# Minibinder mutations against a cyanobacterial nucleotidyl transferase

The target was a polymerase nucleotidyl transferase domain-containing protein from Cyanobacteriota.

Target sequence: MSASARPSSYHYVVDEPLLRTITAEIQAAIPGAEVRLFGSRARGTARPDSDLDLLVTVPDAWLASHSRLEETDALGWKLAHHRLPIELLLYSASEVEHRRRGGINVIAEAFRYGRRLDPAEPLHGPG

Starting binder sequence: MHLKRINRYAAFVYRYSGSEESKELYERASKLARKYGYSVSENDYEFPPKEYDSALRIVKRYLE

Predicted complex (target, then binder):
């Protein structure tokens, strides 16, 4: 494996329209999913080559009949056309609630510093 | 991209099975994650046992 395979020369523009598009794609694949931005892009400390970090929260019943790991992998492939590094965490609503109470962990940070994403534009006016 | 997720799955597989094969997979996944500047050290990656086969399959496919 080449040590120079890192895509550090890439500059990823992650704006609100892209976030809404990705959210819509995720919700189309998993009806009822909530998508939450977390990580450096949520905290305002991201560099141009930073991952897009997304927490996907699904209904408990959905995980009773689906593999979290297989569906997360499938989502990764579906989103690959955006050509940016997307980190996906997929948990049920109950699992998210449990982990939020666990103090210092990535889920707790997603709710402290992150924000829910919607496929619709905010009420702000066009443009 | 997938490096953080693959590292998490490999850690789960190793924790769950304890086998030499799973240890080697975890070490390979960790080496790749570090090479590209990412880790999951703050991650709580406890997965239910029913996900073991899926996790193992995904990790092997990625590292192939």
């Amino acid at each position: 494996m080449s040590a120079s395979a890192r895509p550090s020369s890439y500059h990823y523009v992650v704006d609100e329209p892209l976030l809404r598009t990705i959210t819509a794609e995720i919700q189309a694949a998993i009806p009822g999913a909530e998508v939450r931005l977390f990580g450096s892009r949520a905290r305002g400390t991201a560099r141009p080559d930073s991952d897009l970090d997304l927490l996907v929260t699904v209904p408990d019943a959905w995980l009773a009949s689906h593999s979290r790991l297989e569906e997360t992998d499938a989502l990764g492939w579906k989103l690959a056309h955006h050509r940016l590094p997307i980190e996906l965490l997929l948990y049920s609503a109950s699992e998210v609630e449990h982990r939020r109470r666990g103090g210092i962990n990535v889920i707790a940070e997603a709710f402290r510093y992150g924000r829910r994403l919607d496929p619709a534009e905010p009420l702000h006016g066009p443009g | 991209m997938h490096l953080k997720r693959i590292n998490r799955y490999a850690a789960f597989v190793y924790r769950y099975s304890g086998s030499e094969e799973s240890k080697e997979l975890y070490e390979r996944a960790s080496k790749l994650a570090r090479k590209y500047g990412y880790s999951v050290s703050e991650n709580d990656y406890e997965f239910p046992p029913k996900e073991y086969d899926s996790a193992l399959r995904i990790v092997k496919r990625y590292l192939e």

All structures and effects on binding were computed with a model, not measured in the lab.

## The binder's helices and N-terminus

The first design changed R to V at position 57, in the binder's third helix, and predicted affinity decreased. Neither it nor the starting binder could be placed reliably on the target, so contacts offered no explanation. Valine lacks arginine's charge and reach and is less suited to a helix, any of which may have mattered.

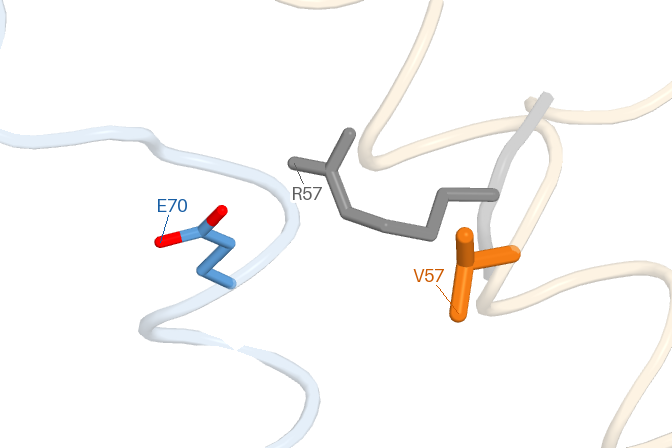
R to V at binder position 57 near target E70, with the old side chain in gray, the new one in orange and the target in blue. Each close-up shows one of several predicted models, with close polar atoms joined by dashes; only those that persist from model to model count as bonds in the text.

Mutating Y to V at position 9, in the first helix, also lowered predicted affinity, leaving the starting sequence as the current lead. The binding mode was again uncertain, so it could only be guessed that the large aromatic ring offered packing that valine could not.

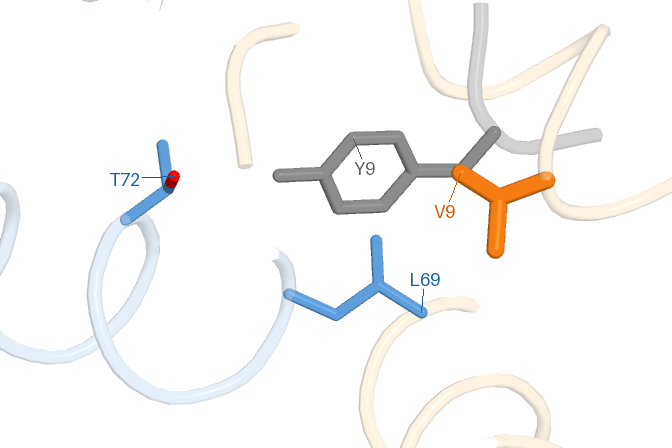
Y to V at binder position 9, with target L69 and T72.

With H to P at position 2, in the N-terminal loop, predicted affinity increased, and this design became the current lead. The binder now took up a well-defined position on the target, although P2 made no consistent contact there. Proline may have helped indirectly by restricting the backbone just before the first helix.

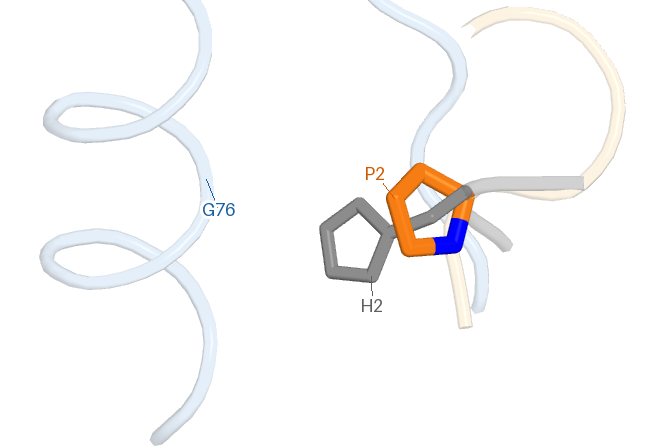
H to P at binder position 2, with target G76.

Changing E to K at position 51, in the third helix, caused a large decrease in predicted affinity. In the current lead, E51 hydrogen-bonded to target S67 and the backbone of target R68, and rested against target S67 and L69. With lysine, the complex was no longer modelled with confidence. Lysine cannot accept hydrogen bonds as a carboxylate does, and target R68 may have repelled it.

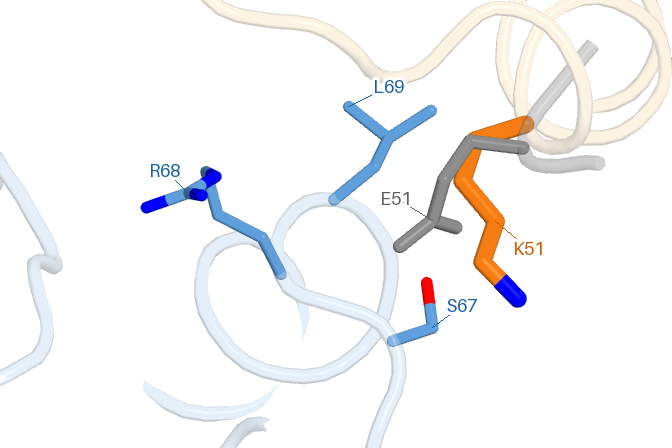
E to K at binder position 51, with target S67, R68 and L69.

The next design tried E to Y at position 51, and predicted affinity again fell sharply. The glutamate's hydrogen bonds gave way to an uncertain binding mode. Since neutral tyrosine also fared badly, losing the carboxylate seemed a better explanation for both results than charge reversal alone. E51 was kept.

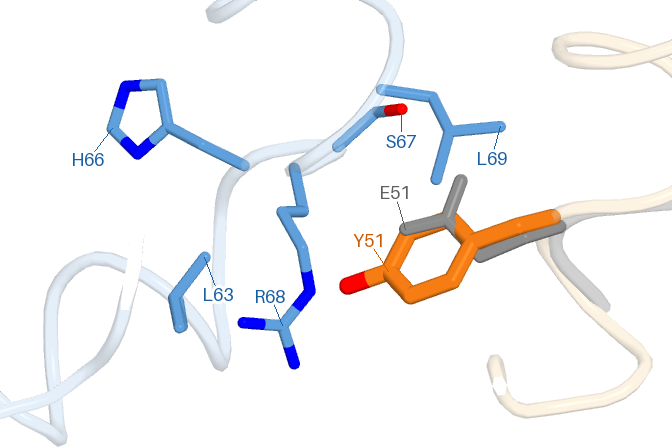
E to Y at binder position 51, with target L63, H66, S67, R68 and L69.

## Loop residues and the start of the first helix

Predicted affinity was essentially unchanged by D to E at position 44, in a binder loop. D44 had formed a salt bridge with target R99, whereas the longer glutamate found no lasting partner. That bridge therefore appeared to contribute little. The mutation was not carried forward.

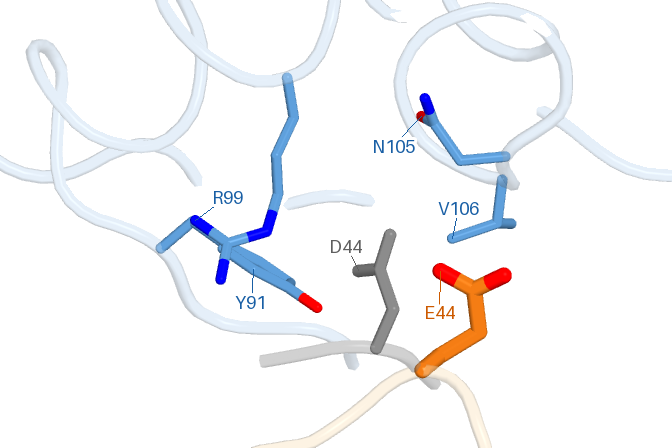
D to E at binder position 44, with target Y91, R99, N105 and V106.

L to I at position 3, in the first helix, increased predicted affinity and joined the current lead. Neither residue touched the target consistently, so the contacts did not account for the gain. The different branching may have altered packing within the binder.

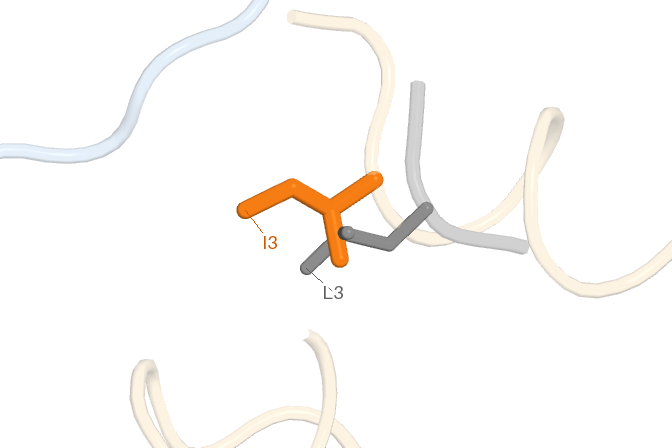
L to I at binder position 3, with no target residue near enough to show.

A decrease in predicted affinity followed Y to F at position 38, in a loop, and the tyrosine stayed. Y38 had lain against target D51 and hydrogen-bonded to it, while F38 leaned on target S4 instead. The two side chains differ only by a hydroxyl, which suggested that this group held the ring beside the target's aspartate.

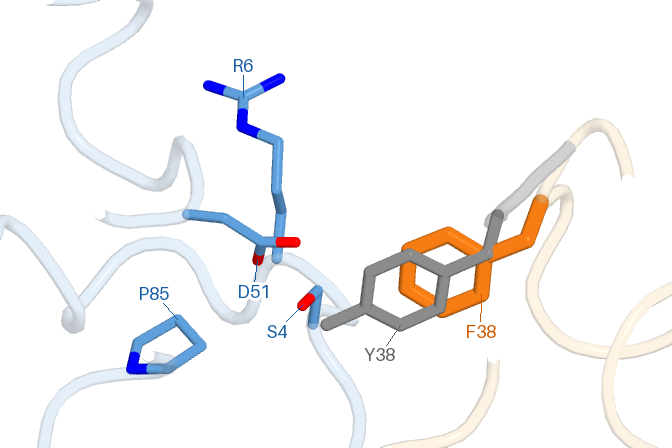
Y to F at binder position 38, with target S4, R6, D51 and P85.

## The helical binding face

Mutating S to D at position 54, in the third helix, raised predicted affinity, and the design became the current lead. S54 had touched and hydrogen-bonded to target E70. D54 instead hydrogen-bonded to target S67 and sat against target L69, and the binder shifted.

Binder E51 gave up its hydrogen bonds to target S67 and the R68 backbone, along with its contact with target L69, and settled against target R68 in a salt bridge. The backbone of binder E46 also gained a hydrogen bond to target R99. The benefit plausibly came from this whole rearrangement, in which aspartate took over the target's serine and freed E51 to pair with a positive charge.

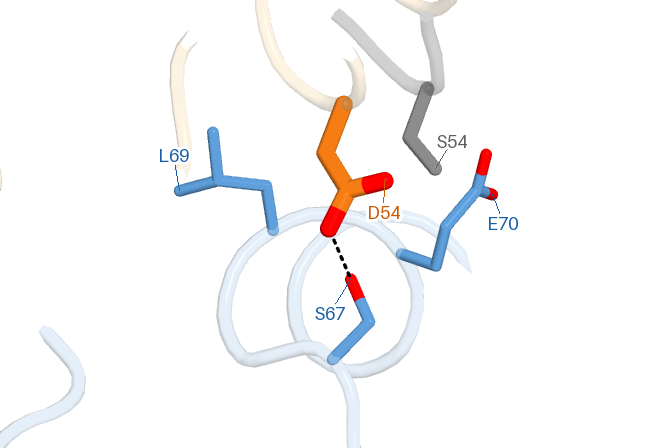
S to D at binder position 54, with target S67, L69 and E70.

Predicted affinity decreased greatly with Y to Q at position 62, near the end of the third helix, so Y62 was retained. Tyrosine had hydrogen-bonded to target D73 and W77 while packing against D73. Glutamine kept only the bond to D73. Elsewhere, binder Y38 lost its hydrogen bond to target D51, and binder K4 gained a salt bridge with that residue. A flexible amide was apparently a poor substitute for a rigid ring with a polar tip.

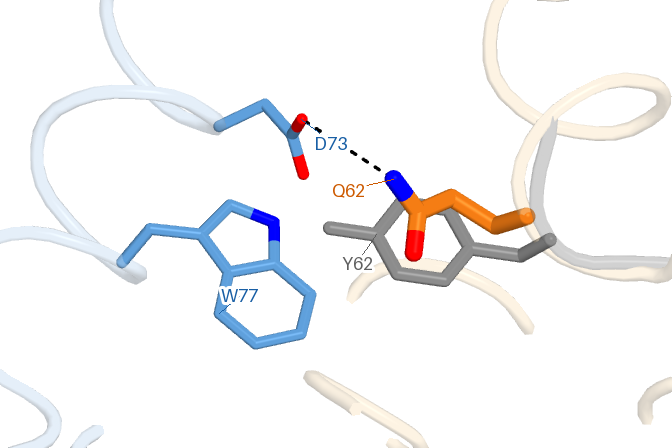
Y to Q at binder position 62, with target D73 and W77.

K to Y at position 4, in the first helix, likewise brought a steep drop in predicted affinity and was discarded. Both side chains packed against target E87, so the contacts alone did not explain the loss. With the target's acidic E87 and D51 nearby, lysine's positive charge probably suited this patch better than a bulky neutral ring.

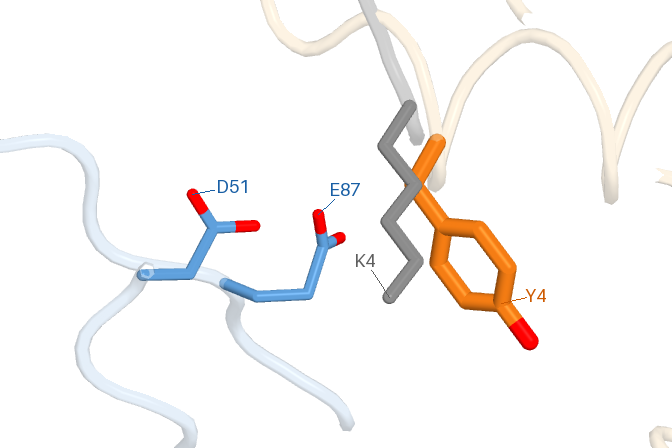
K to Y at binder position 4, with target D51 and E87.

## The loop region before the third helix

For P to S at position 48, predicted affinity increased, and the serine was carried forward. P48 had only grazed target R68, and S48 had no regular partner on the target. Around it, the backbone hydrogen bond of binder E46 moved from target R99 to target R68. Binder F47 and E51 stopped packing against R68, and E51 regained contact with target L69. Removing proline's constraint may have let the loop settle more favorably.

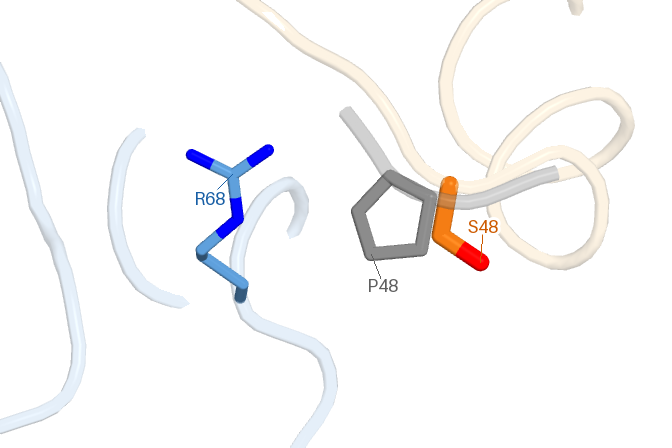
P to S at binder position 48, with target R68.

Changing V to P at position 40 decreased predicted affinity, and the current lead stood. Neither residue engaged the target steadily, but contacts moved elsewhere. Binder P2 and R5 gained packing against target W77 and D73, respectively, and binder Y9 hydrogen-bonded to the backbone of target L69. Meanwhile, binder Y62 lost its hold on target D73 and W77. That loss may have outweighed the gains, in keeping with the glutamine result at position 62.

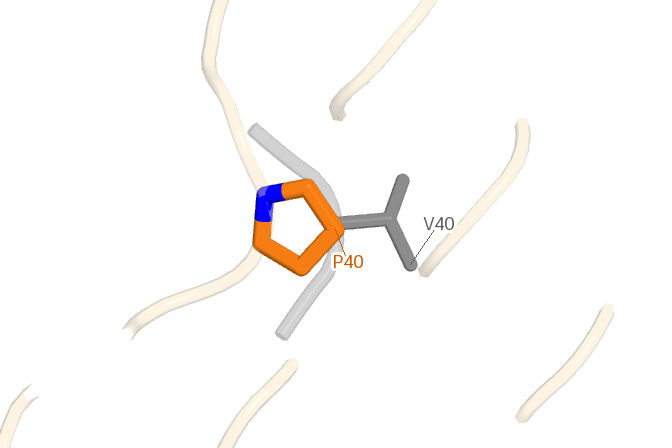
V to P at binder position 40, with the old binder laid onto the new pose and no target residue close enough to draw.

S to E at position 48 left predicted affinity about the same, so S48 remained. Like serine, glutamate made no persistent target contact, and a new hydrogen bond from binder E46 to target Y91 brought no evident benefit. This suggested that the earlier gain at this position came from removing proline more than from adding serine.

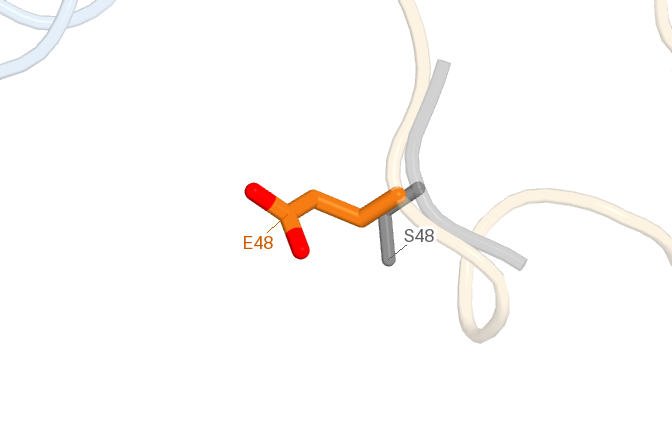
S to E at binder position 48, with no target residue in drawing range.

Predicted affinity went down with F to Y at position 47, and the mutation was dropped. F47 had packed against target L69. Tyrosine kept that contact and also pressed against target R68, but the hydrogen bond between that arginine and the backbone of binder E46 disappeared. The added hydroxyl may have disturbed the arginine's fit against the loop.

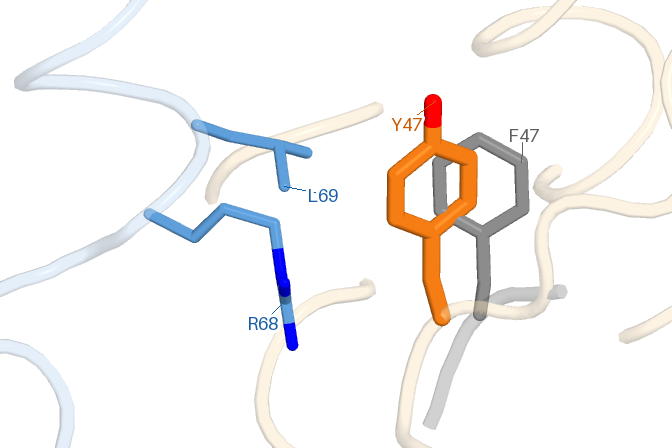
F to Y at binder position 47, with target R68 and L69.

The design with S to P at position 39 showed no appreciable change in predicted affinity and did not replace the current lead. Neither residue made a stable contact with the target. Neighboring binder Y38 lost a hydrogen bond to target R6, which hinted that this bond mattered less than the one to target D51.

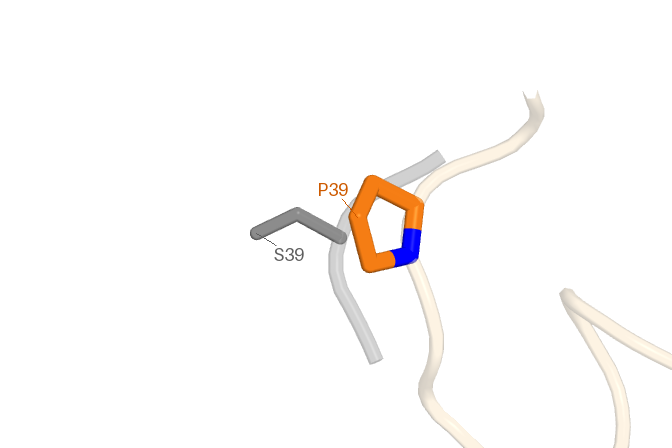
S to P at binder position 39, with no target residue near enough to appear.

## The whole interface

The best design combined H to P at position 2, L to I at position 3, P to S at position 48 and S to D at position 54. Its predicted affinity was far higher than that of the starting binder, and its interface was modelled with confidence.

Final binder sequence: MPIKRINRYAAFVYRYSGSEESKELYERASKLARKYGYSVSENDYEFSPKEYDDALRIVKRYLE

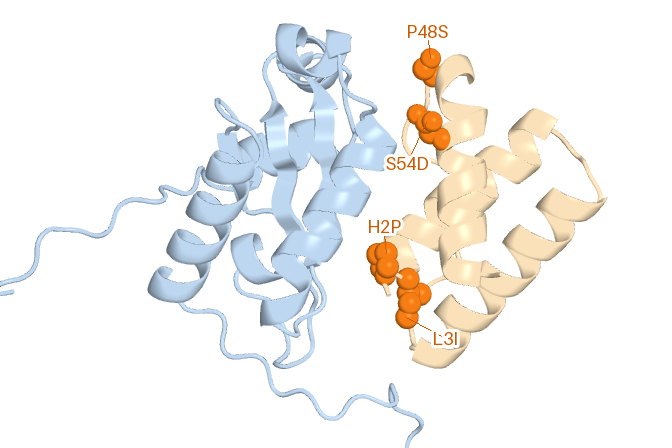
The final complex, with the target in pale blue, the binder in pale orange and the side chains that differ from the start as orange spheres.

The predictions favored a binder that surrounded the target's hydrophobic L69 and matched the charges nearby. Binder Y9, F47 and I58 packed against that leucine, as did the acidic E51 and D54, which also bonded to target R68 and S67, respectively. Basic binder residues met the target's acids: K4 paired with D51, R8 with E87, R5 with D73, R57 with E70, and R61 with both E70 and D73. In the loop, binder Y45 lay against target L89, and binder E46 formed a salt bridge with target R99. Positions 5, 8, 45, 46, 58 and 61 were never mutated, so their roles rested on the modelled structure alone.

Among the tested binder positions, the predictions favored carboxylates at 51 and 54, positive charges at 4 and 57, tyrosine at 9 and phenylalanine at 47. They also favored tyrosines at 38 and 62, the first bonding to target D51 and the second to target D73 and W77. Away from direct contact, they preferred proline at 2, isoleucine at 3 and a residue such as serine or glutamate in place of proline at 48. They disfavored valine at 9 or 57, phenylalanine at 38, proline at 40 and tyrosine at 47, and the largest losses in predicted affinity came from replacing binder K4, E51 or Y62.